# Mutations in a nanobody designed against regX3

The target is the bacterial sensory transduction protein regX3.

Target sequence: MGPPRVLIVEDEPNIVLSLEFLMKKAGLETEVVRDGRAALARLDGEPADVVILDLMLPGVDGFEILRELRSRPGWSQTRVVVLTARGRQNERERGLELGADDYVTKPFSTRELLERVKALLAGGADG

Starting nanobody, numbered sequentially along its chain: QVQLVESGGGLVQPGGSLRLSCVASGFSISSSDVGILGWFRQAPGKEREGLSLIDILDGGDTSYSDSVKGRFTISRDNAKNTVYLQMNSLKPEDTAVYYCVAIRYIRGWDEYYWGQGTQVTVSS

Folding the sequences together gives this model.
């Protein structure tokens, strides 16, 4: 197995840039999907170890992507961090109910998000 | 007022070189609240593409996209408050508006500051 794989589902160039840079520097393998339909199609491929999922992605309900991910047996071990807007407590609660492992509001620190991703990988990595 | 101003763009032949400069004002690029400095570009009809970054808070490590690795070099001069992009072996595919970015951590999260861009055209 290669380095841990992070799937970044996000269309904001600023966020994608900083996440890719810091995660690759930390030894993680990254893949970026910027479109909700592409994200749904990506679930037919090999599962990632962590998914960072922007619930505010245009065109497709981010909760639909999360539901679809969790309905797939191959993705059952995947850790999911959802990104959402400040002040959207209902989205946080709904994301956690649908099976997200963590929740981060925008704006955020990409360095702090990286540490959360590392913690999720360490907490689940017994093999 | 915080500002990033790019310069050094222009018309160049394939195989040629250009050096872009990005002068920051309103903050110091060596300030403890600056985490990342970098360059992006946007070609007509395409999405903005990240090219290179410097991780200021972690020793000044650099990163490059595969499309420019080996041809472009990012650097900085703290005394001149300037970030540079040295572009060598330019190709027509490098034609784009080039933007400088600074990512600052002022209020506990990423704040992004962009320049207005400088045009680079690679054409025979």

All structures and outcomes described here are computed estimates rather than measurements.

## L53M and V101L

The first candidate mutates the binder's Leu53, in CDR2, which rests against target Leu17 and Phe21, and its Val101, in CDR3, which makes no steady target contact. Introducing L53M and V101L is predicted to raise binding, and this becomes the working design. Met53 keeps only the Phe21 contact, Leu101 gains no lasting partner, and binder Tyr112 loses its hydrogen bond to the target's Asn14 backbone. The contacts do not explain the gain, and neither mutation can be credited alone.

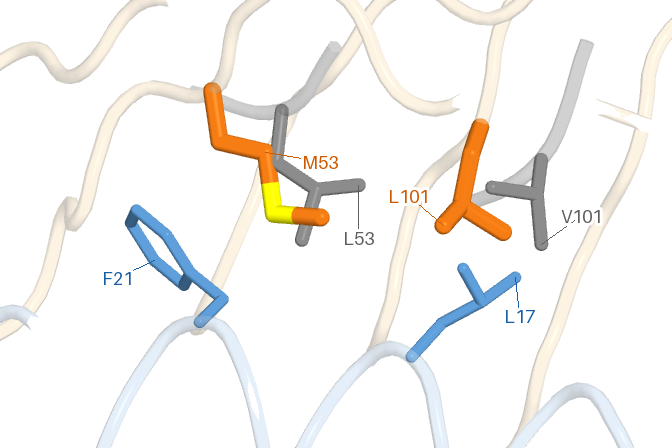
L53M and V101L with target Leu17 and Phe21, showing old side chains in gray, new ones in orange and target residues in blue. These views use one predicted model apiece and draw its polar contacts as dashes; only those that persist from model to model count as bonds in the text.

## I36L and Y105S

Binder Ile36, in CDR1, lies against target Phe21 and Leu22, while CDR3's Tyr105 touches target Ser109 and hydrogen-bonds to Glu112. The computed verdict on I36L with Y105S is a roughly equivalent binder, so the working design stands. Leu36 retains only Leu22, and Ser105 has no steady partner, suggesting that the tyrosine's contacts are dispensable.

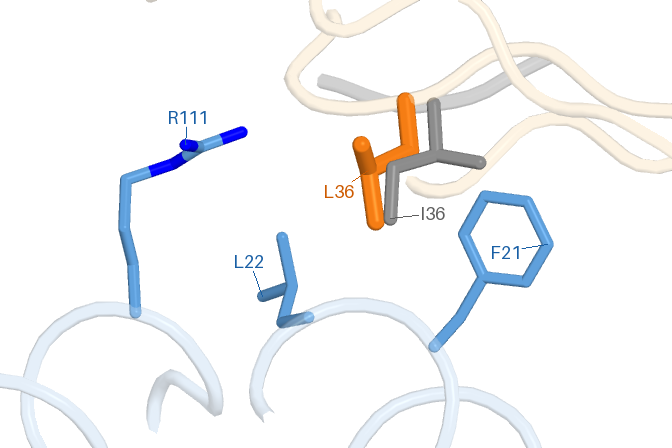
I36L with target Phe21, Leu22 and Arg111.

## G35S

In CDR1, Gly35 hydrogen-bonds through its backbone to target Arg111. G35S is predicted to be a neutral change and is not kept. Serine preserves that bond and adds a side-chain bond to the same arginine, which may merely replace one with water.

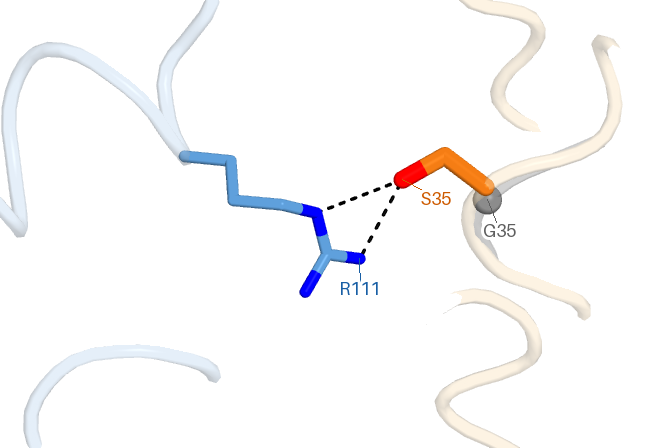
G35S with target Arg111.

## Y105H and D110E

Y105H replaces the binder tyrosine beside target Ser109 and Glu112. D110E lengthens CDR3's Asp110, which pairs backbone to backbone with target Phe108, touches Ser109 and hydrogen-bonds to Thr110's backbone and side chain. This candidate is predicted to bind far more weakly than the working design. Glu110 still bonds to target Thr110 and adds a bond to Ser109, but the backbone pairing disappears, as does binder Trp109's contact with Phe108. His105 only grazes Ser109. The longer acid may displace the loop, though the two mutations are not separated.

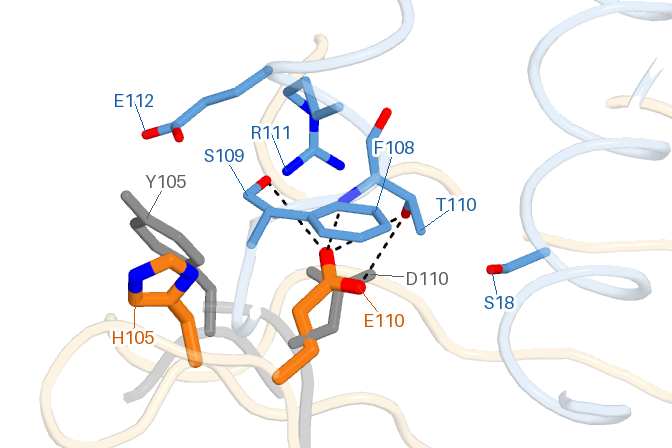
D110E and Y105H with target Phe108, Ser109, Thr110 and Glu112.

## I56W and D61G

In CDR2, Ile56 has no steady target contact, whereas Asp61 forms a salt bridge with target Lys25. Introducing I56W and D61G is expected to leave binding about the same, and neither is retained. Trp56 finds no partner, Gly61 bonds to Lys25 through its backbone, and binder Gly35 loses its bond to target Arg111. The charge at binder position 61 appears unnecessary.

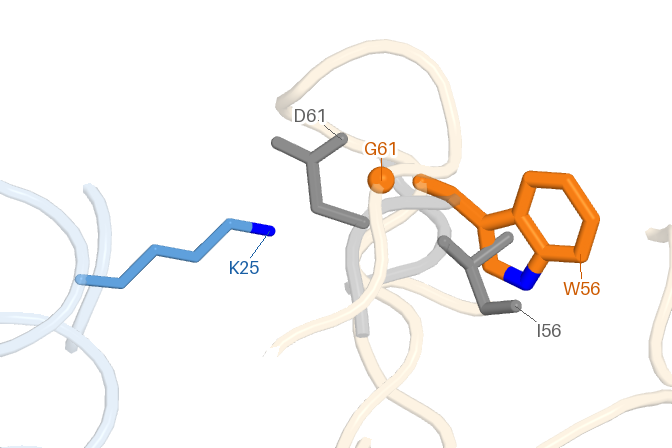
D61G and I56W with target Lys25.

## D55G and D110M

CDR2's Asp55 touches target Phe21 and forms salt bridges with Lys25 and Arg111, while binder Asp110 holds the target's Phe108–Thr110 segment. For D55G with D110M, the predicted verdict is a severely impaired binder. No reliable bound arrangement emerges. Glycine and methionine cannot reproduce the carboxylate interactions, so either mutation could be responsible.

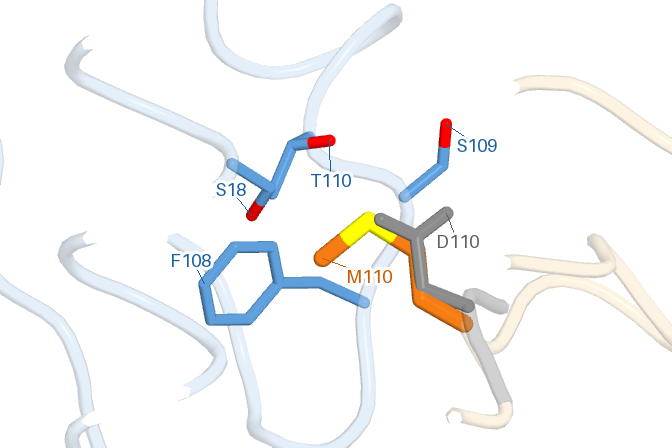
D110M laid onto the earlier design's pose, with target Ser18, Phe108, Ser109 and Thr110.

## Y112L

Tyr112, in CDR3, leans on target Asn14 and hydrogen-bonds to Ser18. Y112L is expected to give a much worse binder. Leucine keeps the Asn14 contact but cannot make the side-chain bond. Binder Gly35, Ser63 and Tyr105 also lose interactions with target Arg111, Phe21 and Glu112, respectively, suggesting that the tyrosine helps seat the whole nanobody.

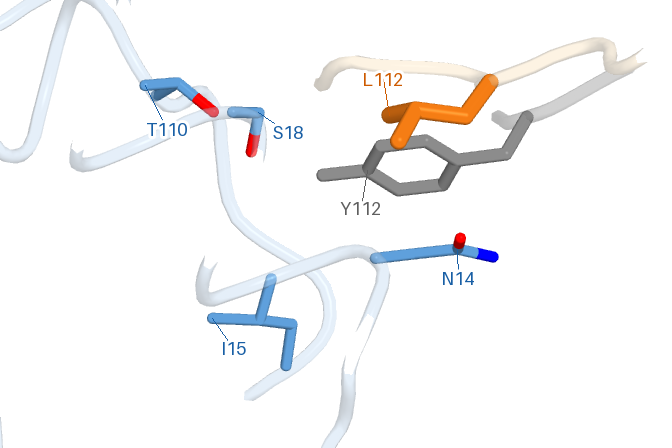
Y112L with target Asn14, Ile15, Ser18 and Thr110.

## Y105W and Y112L

Y105W enlarges the binder ring next to target Ser109 and Glu112, and Y112L removes the one contacting target Asn14 and Ser18. Modelled binding is far weaker than that of the working design. The nanobody cannot be placed with confidence. Y112L alone may account for the decline, and the tryptophan evidently offers no rescue.

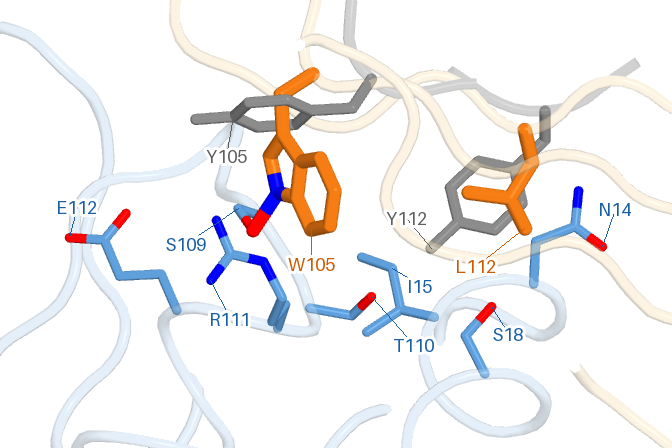
Y105W and Y112L with target Asn14, Ser18, Ser109 and Glu112.

## L57D and W109Y

CDR2's Leu57 lies along target Arg111, and CDR3's Trp109 covers the target loop residues Pro107 and Phe108. Introducing L57D and W109Y is predicted to leave binding essentially intact, and the working design is unchanged. Asp57 adds a salt bridge with Arg111, while Tyr109 preserves the loop contacts. A smaller aromatic ring seems adequate, and the cost of stripping water from the new charge may offset its bridge.

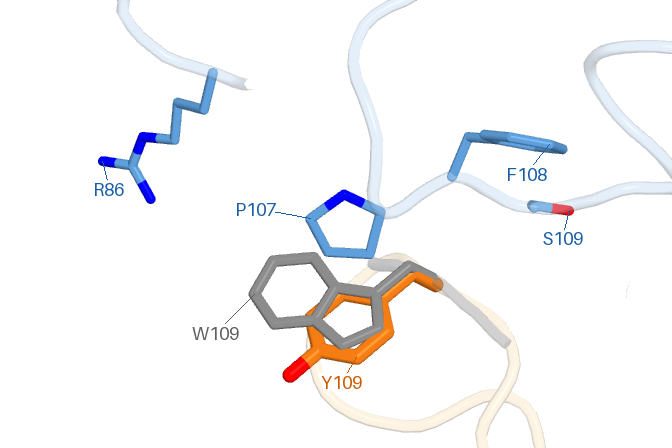
W109Y with target Arg86, Pro107, Phe108 and Ser109.

## D58N

Asp58, in CDR2, forms a salt bridge with target Lys25, and D58N removes its charge with little change in shape. The computed verdict is an impaired binder. Asn58 scarcely reaches the lysine, and binder Tyr105 loses its bond to target Glu112. This acid's charge seems to matter more than that of its neighbour Asp61.

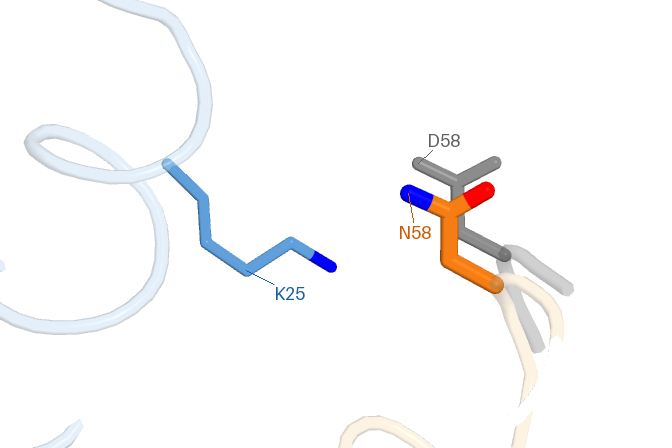
D58N with target Lys25.

## D110E and Y112L

This candidate combines D110E, at the binder's contact with target Phe108–Thr110, and Y112L, at its contact with target Asn14 and Ser18. The prediction is a much worse binder. There is no dependable complex to inspect, but disturbing both CDR3 attachments plausibly leaves the loop unsupported.

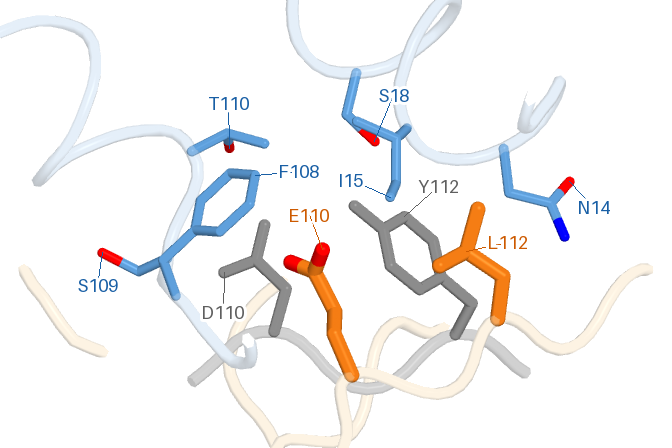
D110E and Y112L with target Asn14, Ser18, Phe108 and Thr110.

## M53E and G108N

Binder Met53 sits against target Phe21, and CDR3's Gly108 brushes target Ser109. With M53E and G108N, the candidate is expected to bind more weakly than the working design. Glu53 touches target Leu17 and Phe21, while Asn108 only skims target Ser109 and Glu112. Placing a charge against hydrophobic side chains is a likely cost, although losing the flexible glycine may contribute.

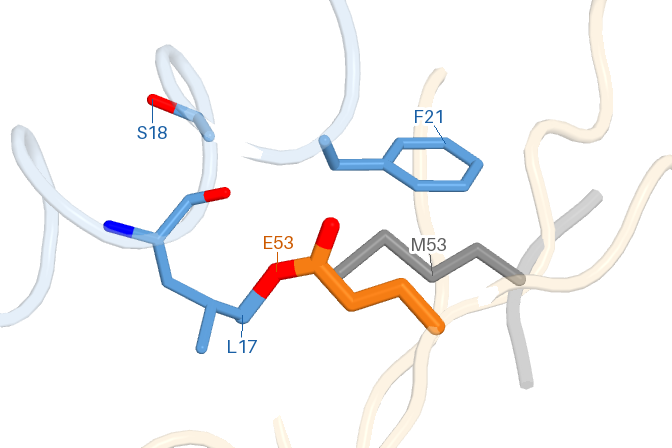
M53E with target Leu17, Ser18 and Phe21.

## L57S and Y112F

L57S shortens the binder side chain beside target Arg111, and Y112F removes the hydroxyl from the tyrosine that touches target Asn14 and bonds to Ser18. Introducing both is predicted to lower binding. Ser57 hydrogen-bonds to Arg111, but binder Gly35 no longer does. Phe112 contacts Asn14 and Ser18 without hydrogen bonding. The decline is milder than with Y112L, hinting that ring and hydroxyl both contribute, though L57S confounds the comparison.

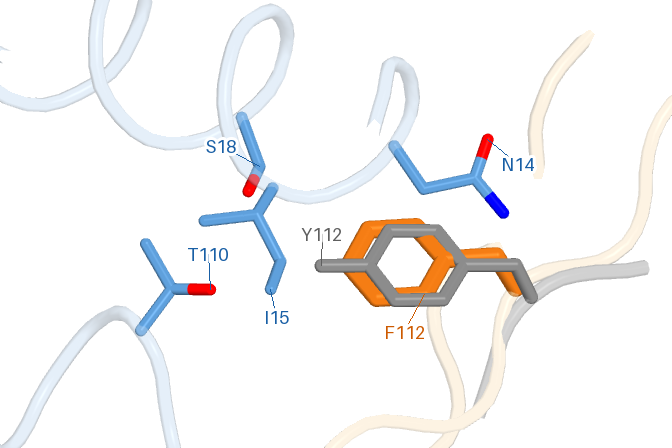
Y112F with target Asn14, Ile15, Ser18 and Thr110.

## D110Y

D110Y puts a bulky ring in place of the binder aspartate bonded to target Phe108 and Thr110. The predicted verdict is a greatly impaired binder. No trustworthy binding geometry results. As with the glutamate and methionine candidates, the likely explanation is that the site needs a short carboxylate to accept hydrogen bonds where the target helix begins.

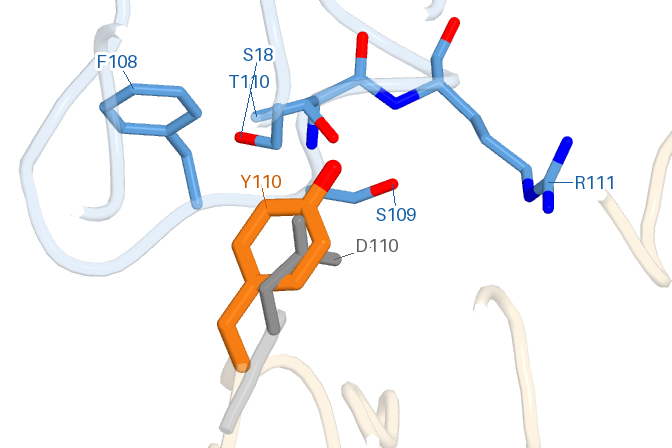
D110Y laid onto the earlier design's pose, with target Phe108, Ser109, Thr110 and Arg111.

## D61F

D61F exchanges CDR2's Asp61, salt-bridged to target Lys25, for an aromatic residue. It is predicted to give a better binder and joins L53M and V101L in the working design. Phe61 lies against both Phe21 and Lys25 of the target, and binder Tyr112 regains its bond to the target's Asn14 backbone. The ring probably extends the hydrophobic contact, while binder Asp55 and Asp58 still balance the lysine's charge.

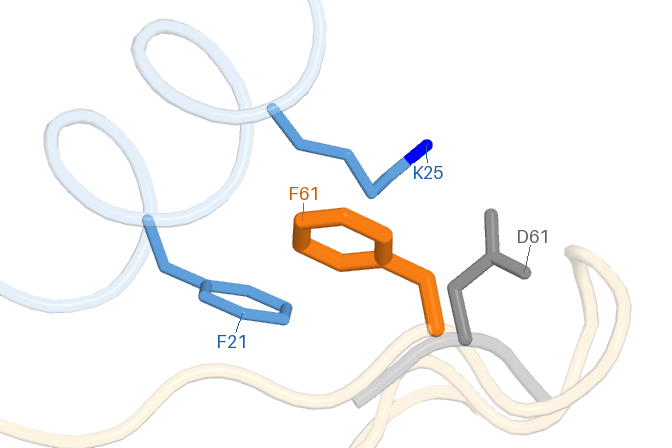
D61F with target Phe21 and Lys25.

## L101I and Y105H

In the updated working design, CDR3's Leu101 and Tyr105 make only glancing contact with target Leu17 and Ser109, respectively. With L101I and Y105H, predicted binding is about as strong as before, and neither is adopted. Ile101 meets target Asn14, His105 meets Ser109, and framework Glu47 and Arg48 reach target Arg34 and Pro13. Losses may cancel these gains: binder Tyr112 and Trp114 give up hydrogen bonds to Asn14, and binder Asp110 fits less closely against target Thr110.

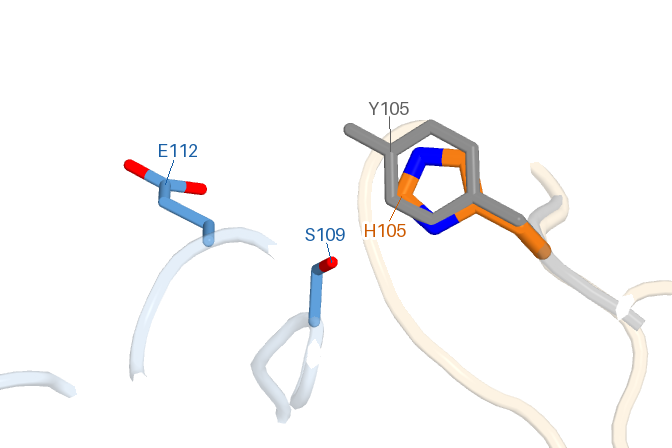
Y105H with target Ser109 and Glu112.

## D58Q and G108M

Binder Asp58 pairs with target Lys25, while binder Gly108 lightly touches target Phe108, Ser109 and Glu112. Introducing D58Q and G108M is predicted to lower binding sharply. Gln58 offers a hydrogen bond in place of the salt bridge, and Met108 makes only marginal contact. Binder Phe61 leaves target Phe21, although binder Tyr112 gains a bond to target Ser18. As with D58N, the lost charge probably matters, and replacing the glycine may add to the cost.

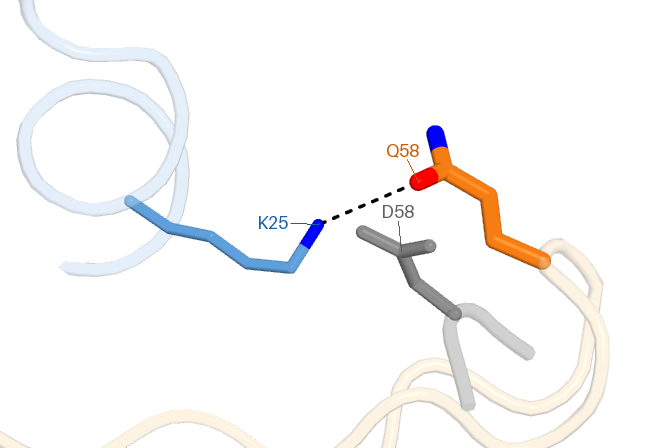
D58Q with target Lys25.

## I36F and F61D

I36F enlarges the CDR1 residue against target Phe21 and Leu22, and F61D removes the CDR2 ring against target Phe21 and Lys25. The computed verdict is an impaired binder. Phe36 keeps its partners and adds target Arg111, and Asp61 recovers its salt bridge. Other contacts shift, and binder Tyr112 loses its bond to the target's Asn14 backbone. Reversing D61F could explain the decline, leaving the effect of I36F uncertain.

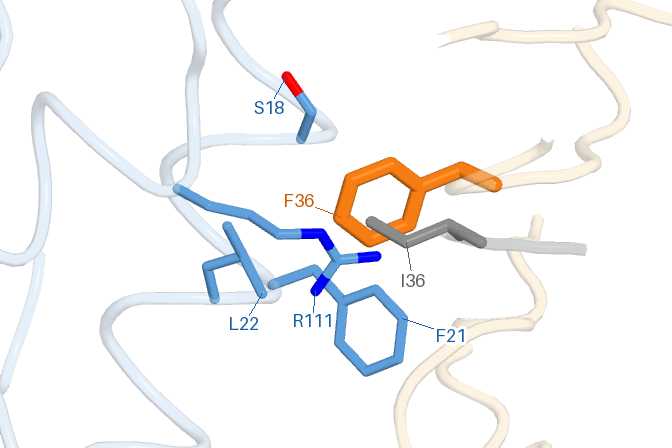
I36F with target Ser18, Phe21, Leu22 and Arg111.

## L53M, D61F and V101L together

The best design overall carries L53M, D61F and V101L. It is predicted to be a far better binder than the starting nanobody, with a confidently modelled interface.

Final sequence: QVQLVESGGGLVQPGGSLRLSCVASGFSISSSDVGILGWFRQAPGKEREGLSMIDILDGGFTSYSDSVKGRFTISRDNAKNTVYLQMNSLKPEDTAVYYCLAIRYIRGWDEYYWGQGTQVTVSS

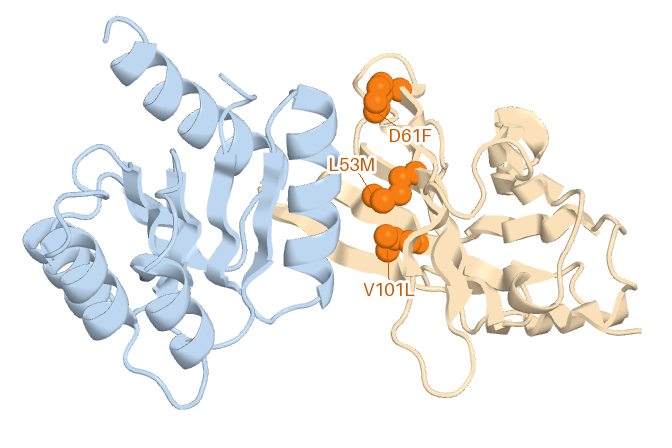
The final complex, with the target in pale blue, the binder in pale orange and the side chains changed by L53M, D61F and V101L as orange spheres.

In CDR3, the predictions favor a short acid, Asp110, at the target's Phe108–Thr110 segment, a hydroxyl-bearing ring, Tyr112, beside target Asn14 and Ser18, and an aromatic residue at binder position 109 over target Pro107 and Phe108. Around target Phe21 they favor hydrophobic side chains, supplied by binder Ile36, Met53 and Phe61. They also favor keeping binder Asp58 opposite target Lys25, and probably Asp55 between target Lys25 and Arg111, although Asp55 is never mutated alone.

Binder positions 35, 56 and 105 appear more tolerant, and extra polar contacts do not by themselves improve predicted binding. The changes to avoid are replacing binder Asp110 or Tyr112 and neutralizing Asp58, along with, less certainly, placing a charge at position 53 or replacing Gly108.